Fitting a helical minibinder to a DUF3806 domain

How does a binder grip a surface where oily side chains sit among charged ones? Burying the first is usually favorable, while burying the second without a partner is costly. That is the problem posed by this largely helical site on a DUF3806 domain-containing protein from Alteromonadaceae.

Target sequence: MTPKELEELMSDCAENAVKTAKDEFDVTLDFSKQSIANVDDLLLSFIDKYHDQALENEAVFTLCNIFGAYTGETMRRFVDNSQWIYDQSNPNAPYVLLGVGENTYAFAGICYERLVNNSETSVQEYFTKALANHQ

Starting binder, 93 residues: MSEIAEAAEDAAEELKKLAKEAKDADDEEELGEIARELQALIFELLGLLDDDDDDDFEDDDEREEVEEIIKEAIKVFSKVSRKYILLIIRRRR

Computed backbone of the complex, before any changes:
């Protein structure tokens, strides 16, 4: 059973992403499927800062947590029986995953791979594949 | 005093300290560290609630106390995280 407070934390993180996108980039994050492409655009803006070594590791984790929470909360709008899962398997780096049925999705991790490693898998691509598993 | 009551008391004192530090903080390194410490505190307390060991709570008041500390910590964390992110963004011109 997911504690109510974990749900509140993730909702607050997603709202932080919404406010950051609007206030600092004039980008609307409206929890639509289409808005996930905007998450990729926002991460691209931070990739430039990271390549200039302007971002500390803590900043990278914070950004990935809020945009990962936003992406997960967006998916929750289109699936049934989802819940946030607190993964304590690595005590030095606990993870929050979105559980949907028997699947778990690491949206913060995908944001991290885009931001740090410029991975070939976009957040939109990962989200689209994740959603397709559940219609 | 139960172990959970002691943990809650310690967490409340840590939260009060972090909230005070957060009020005065305007440096990127300081804000980032405060945010991380608040997140760690929140997850530690969530571990107490998410555990099926509800028997560790002496009564409903003890559980409610932990829940209220978490809610306050989330409020402080949201403010610190917001301030931290804005500082990071606005540092670059």
């Amino acid at each position: 059973m997911t504690p109510k407070e974990l749900e509140e934390l993730m909702s607050d993180c997603a709202e932080n992403a919404v406010k950051t996108a609007k206030d600092e980039f004039d980008v609307t994050l409206d929890f639509s499927k289409q808005s996930i492409a905007n998450v990729d655009d926002l991460l691209l803006s931070f990739i430039d800062k990271y390549h200039d070594q302007a971002l500390e590791n803590e900043a990278v984790f914070t950004l990935c947590n809020i945009f990962g929470a936003y992406t997960g909360e967006t998916m929750r709008r289109f699936v049934d029986n989802s819940q946030w899962i607190y993964d304590q398997s690595n005590p030095n780096a606990p993870y929050v995953l979105l559980g949907v049925g028997e699947n778990t999705y690491a949206f913060a991790g995908i944001c991290y791979e885009r931001l740090v490693n410029n991975s070939e898998t976009s957040v939109q691509e990962y989200f689209t594949k994740a959603l397709a598993n559940h219609q | 005093m139960s172990e959970i009551a002691e943990a809650a008391e310690d967490a409340a004192e840590e939260l009060k300290k972090l909230a005070k530090e957060a009020k005065d903080a305007d440096d990127e390194e300081e804000l980032g560290e405060i945010a991380r410490e608040l997140q760690a505190l929140i997850f530690e307390l969530l571990g107490l609630l998410d555990d099926d060991d509800d028997d560790d709570f002496e009564d409903d008041d003890e559980r409610e106390e932990v829940e209220e500390i978490i809610k306050e910590a989330i409020k402080v964390f949201s403010k610190v995280s917001r301030k931290y992110i804005l500082l990071i963004i606005r540092r670059r011109r």

All structures and outcomes here come from computation, and none from experiment. The binder meets the target mainly through its second and third helices. Substitutions always refer to the binder, and each variant is compared with the parent sequence, the best design up to that point.

Problem: What does I74F+R82E+Y84F do to the starting design?

Solution: It brings a large predicted loss, with no reliable pose. On helix 3, R82 forms a salt bridge with target D23, which glutamate would likely repel. F84 lacks the hydroxyl that probably bonds to the target's A59 backbone, and F74 adds bulk beside target L9. Any of these could be responsible.

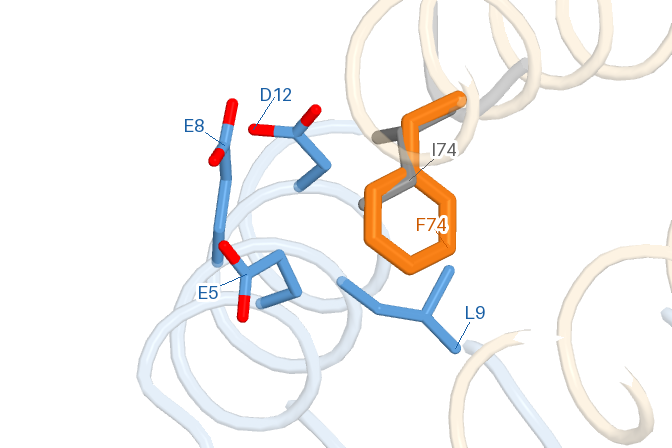
I74F laid onto the parent's pose near target E5, E8, L9 and D12, with the old side chain gray, the new one orange and target residues blue. Only one of the repeated predictions is pictured each time, with dashes for its possible hydrogen bonds; only those that persist from model to model count as bonds in the text.

Problem: How does D50A+I85K fare?

Solution: It ranks far lower, and its placement is uncertain. Binder D50 only grazes the target, whereas I85 nestles against target T20, T62 and I66. Burying a lysine's charge there seems the likelier cost.

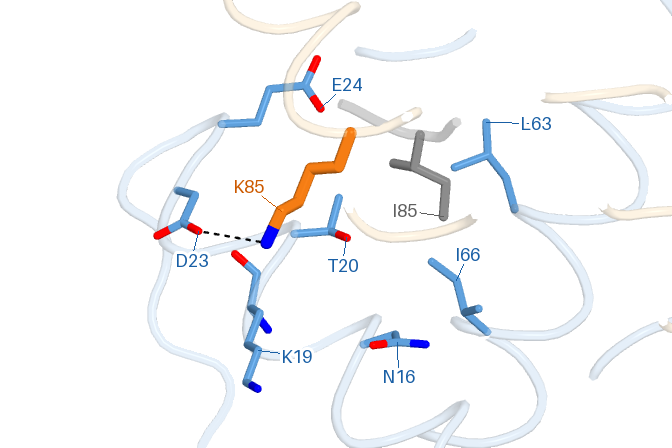
I85K near target T20, E24 and I66.

Problem: What happens with F43I+E67Q+L86F?

Solution: The variant underperforms in silico. On helix 2, F43 lies against target L9, Y86 and V96, while the smaller isoleucine reaches Y86 and Q88 instead. Binder Q67 removes a repulsion with target E5, and F86 still touches target E24, but these apparently do not compensate.

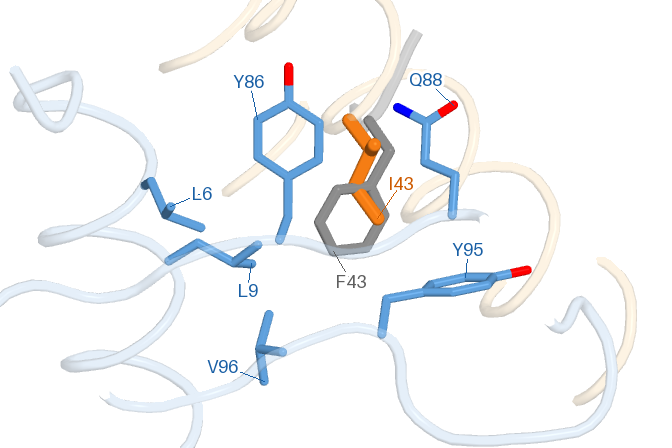
F43I near target L9, Y86, Q88 and V96.

Problem: Where does R36M+E65D+R92H rank?

Solution: It ranks higher and becomes the parent sequence. M36 gives up a salt bridge with target E58 but still rests against it. In the binder's tail, H92 keeps contact with target K49 without arginine's full positive charge, plausibly easing repulsion. Position 65 makes no lasting contact either way. Elsewhere, binder Q39 gains a hydrogen bond to target N65.

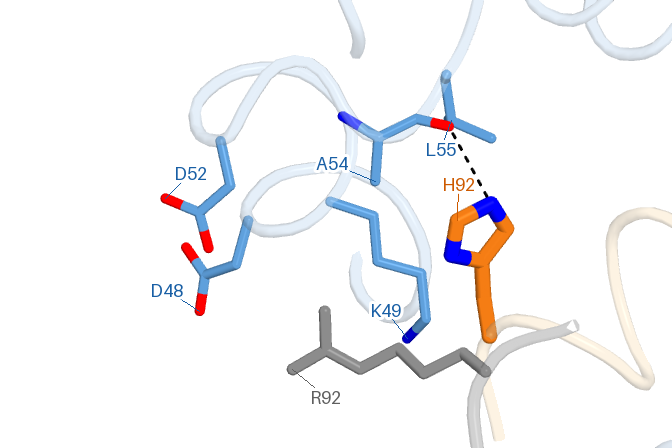
R92H near target D48, K49 and D52.

Problem: How does F43M+S81Q+R82T compare?

Solution: It is predicted to bind worse. Q81 gains a hydrogen bond to target N16 and contact with I66. However, M43 retains only target Y86, and T82 trades target K19, T20 and D23 for a bond to N16. These losses may outweigh the gain.

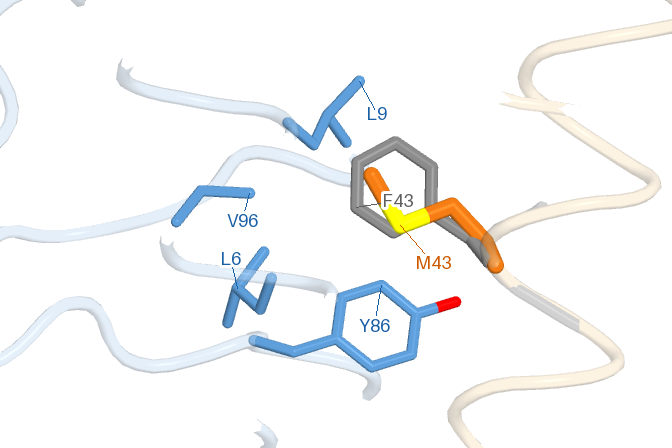
F43M near target L9, Y86 and V96.

Problem: What is the effect of F77I+R82G+I88Y?

Solution: The result is a predicted loss. Y88 extends to target L55 while keeping A59, but I77 scarcely reaches target L9, and G82 has no side chain to pair with target D23. Shortening these helix 3 residues probably costs contact, and glycine may also loosen the helix.

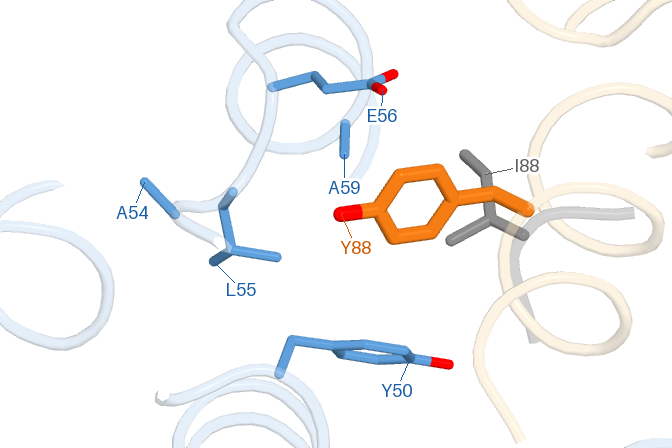
I88Y near target Y50, L55 and A59.

Problem: What comes of L46K+Y84K?

Solution: It ranks much lower and yields no dependable pose. In the parent, L46 covers target P3, E5 and L6, and Y84 covers target E58, A59 and T62. Despite the nearby acids, these spots seem to need packing that lysine supplies poorly.

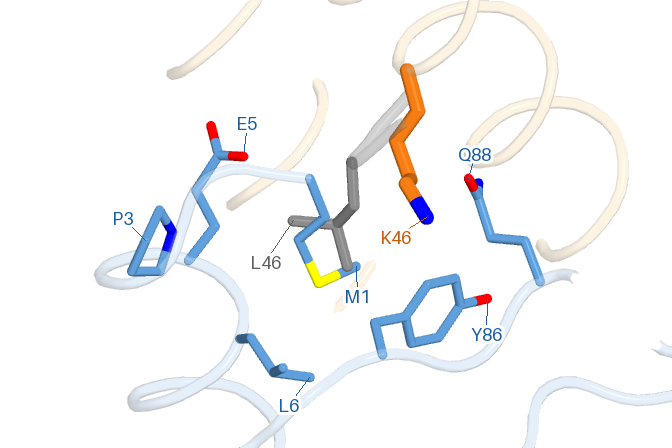
L46K near target P3, E5 and L6.

Problem: How does F43Y+R82Y+R90K perform?

Solution: It is predicted to weaken binding. Y43 preserves the phenylalanine's contacts, so suspicion falls on the arginines. Y82 replaces the salt bridge to target D23 with a hydrogen bond and loses T20, while the shorter K90 no longer holds target E24.

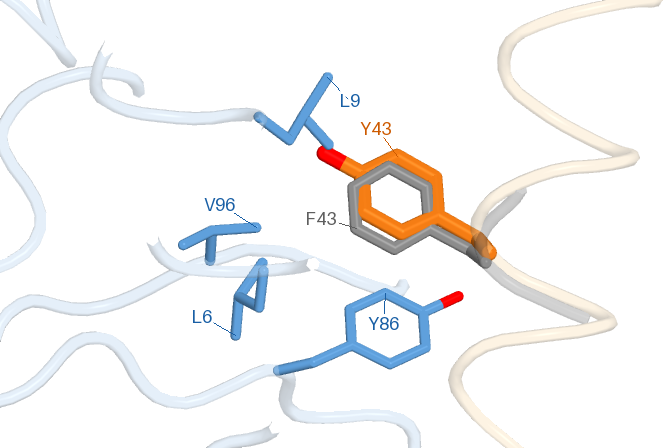
F43Y near target L9, Y86 and V96.

Problem: What does E67N+I88S+I89Y change?

Solution: It underperforms badly in silico, without a trustworthy pose. N67 removes a charge near target E5. At the end of helix 3, serine offers less nonpolar surface to target A59, and tyrosine may crowd the space I89 fills against target E24, F25 and F46.

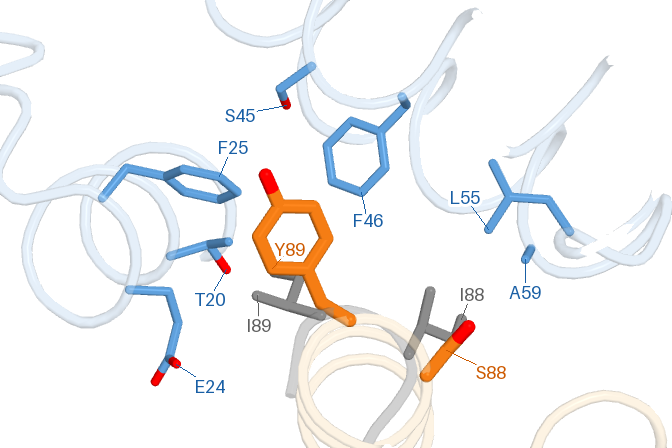
I89Y and I88S laid onto the parent's pose near target E24, F25, F46 and A59.

Problem: How does L49I+E67W+L86Y turn out?

Solution: It is predicted to bind much worse. I49 loses target P3, W67 spreads across target E5 and E8, and binder Y86 stays on target E24. The binder shifts, pulling F43 off target L9 and V96, and L46 off P3. The bulky tryptophan may force this move.

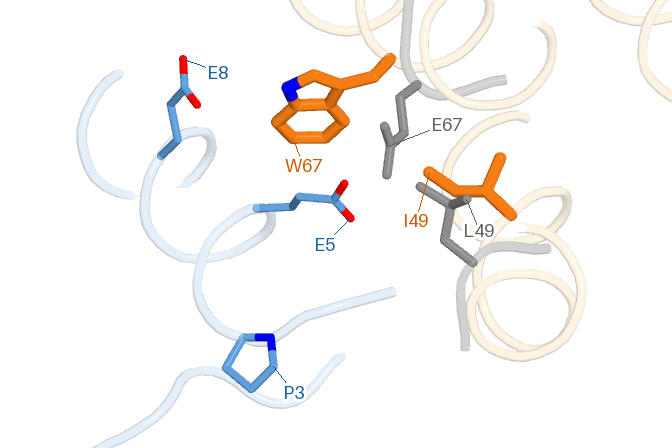
E67W and L49I near target P3, E5 and E8.

Problem: What follows from S81Q+I89V?

Solution: A predicted gain makes this the new parent sequence. S81 hardly reaches target N16, but the longer glutamine hydrogen-bonds to it and leans on I66. V89 keeps the isoleucine's partners, and binder I85 regains target T20. Glutamine's reach is a plausible benefit, though valine may contribute.

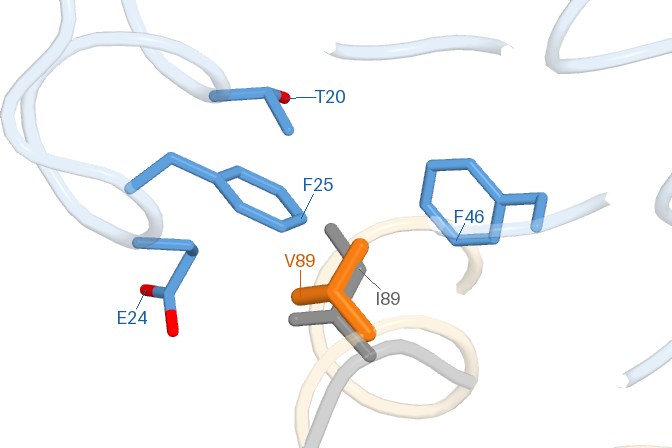
I89V near target E24, F25 and F46.

Problem: How does F43Y+I70A+K71R measure up?

Solution: It outperforms the parent in silico and is carried forward. R71 forms a salt bridge with target E5, though it remains near the like charge of K4. The smaller A70 still touches E5 and may give it room. Y43 holds target Y86 and V96 but loses L9. Since F43Y also appears in a lower-ranked variant, its own value is unclear.

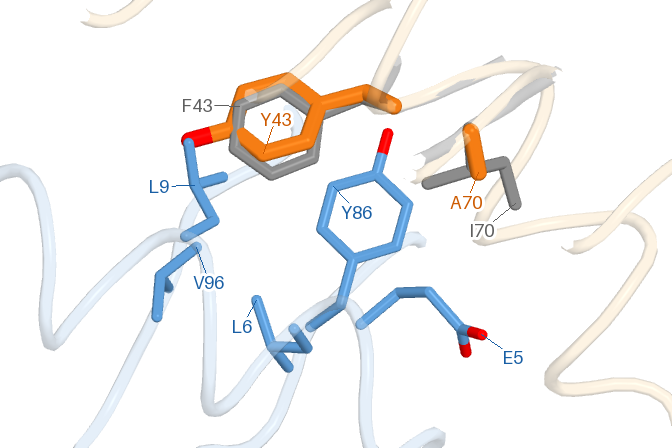
F43Y and I70A near target E5, L9, Y86 and V96.

Problem: What does E9K+S78A+L86Q do?

Solution: The ranking is essentially unchanged, and the parent stays. Binder position 9, on helix 1, has no stable target contact. A78 keeps serine's packing on target D12 and backbone bond to N16, suggesting the hydroxyl is dispensable. Q86 largely lets go of target E24.

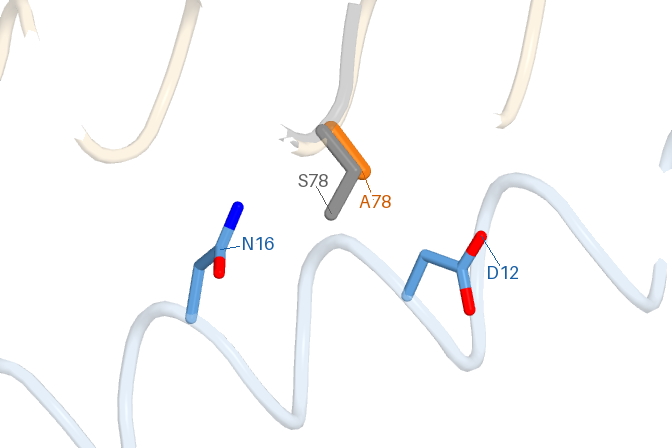
S78A near target D12 and N16.

Problem: Where does D52M+A70R+R93H land?

Solution: It lands far lower in the ranking. Positions 52 and 93 sit in loops with little or no target contact. R70 gains a salt bridge to target E8, but binder Y43 loses target V96 and L49 loses P3. The long arginine may disturb the surrounding fit.

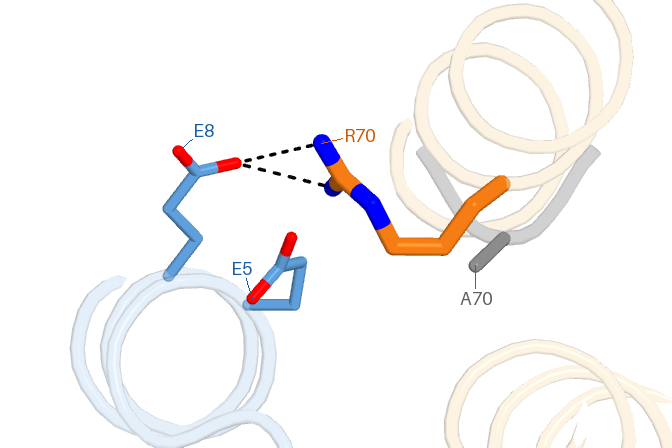
A70R near target E5 and E8.

Problem: What results from D52S+F77P?

Solution: The predicted loss is large. S52 gives up only a faint touch on target M1. P77 abandons target L9, and because proline cannot donate a backbone hydrogen bond, it probably distorts helix 3 too.

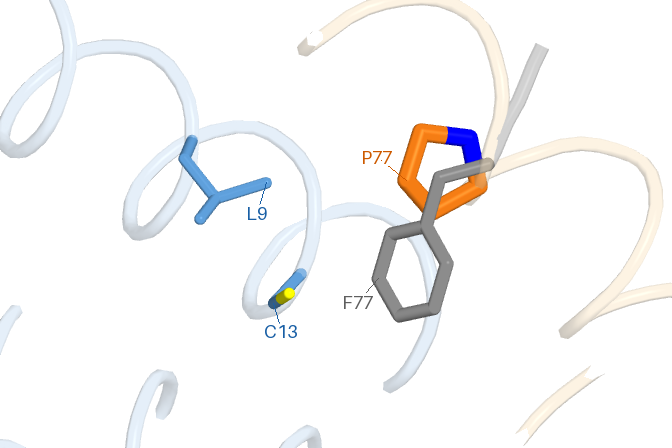
F77P near target L9 and C13.

Problem: How does M36F+R71Q+Q81A rank?

Solution: It is predicted to weaken binding sharply. F36 keeps methionine's contacts with target E58 and F61. Q71 reduces the salt bridge with target E5 to a hydrogen bond, and A81 only brushes target N16 and I66. Undoing these recently gained interactions likely explains the drop.

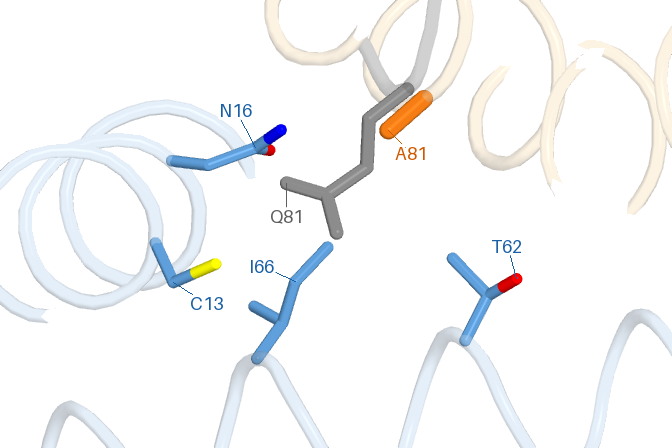
Q81A near target N16, T62 and I66.

The best design overall is the starting binder with R36M+F43Y+E65D+I70A+K71R+S81Q+I89V+R92H. It ranks far higher than the start and has a confidently predicted interface.

Final sequence: MSEIAEAAEDAAEELKKLAKEAKDADDEEELGEIAMELQALIYELLGLLDDDDDDDFEDDDEREDVEEIAREAIKVFSKVQRKYILLIVRRHR

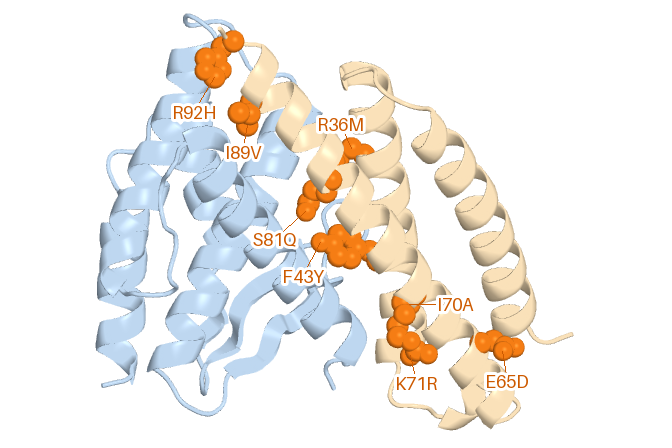
The final complex, with the target pale blue, the binder pale orange and side chains that differ from the start as orange spheres.

What does this target want? Because substitutions come in groups, the lessons for single positions are inferences. The predictions favor an aromatic at binder position 43 against target Y86 and V96, leucines at 46 and 49 over target P3, and I74 and F77 against target L9. Farther along, they favor Y84 on target A59 and T62, I85 on I66, I88 on A59, and a compact branched residue at 89 against F25 and F46.

Around this packing, they favor long polar side chains with specific partners: binder R71 for target E5, Q81 for N16, R82 for D23 and R90 for E24. A small residue suits position 70, and histidine suits 92 beside target K49. They disfavor lysine at the packed positions 46, 84 and 85, added bulk at 67, 70 or 89, replacement of R82, and proline within helix 3.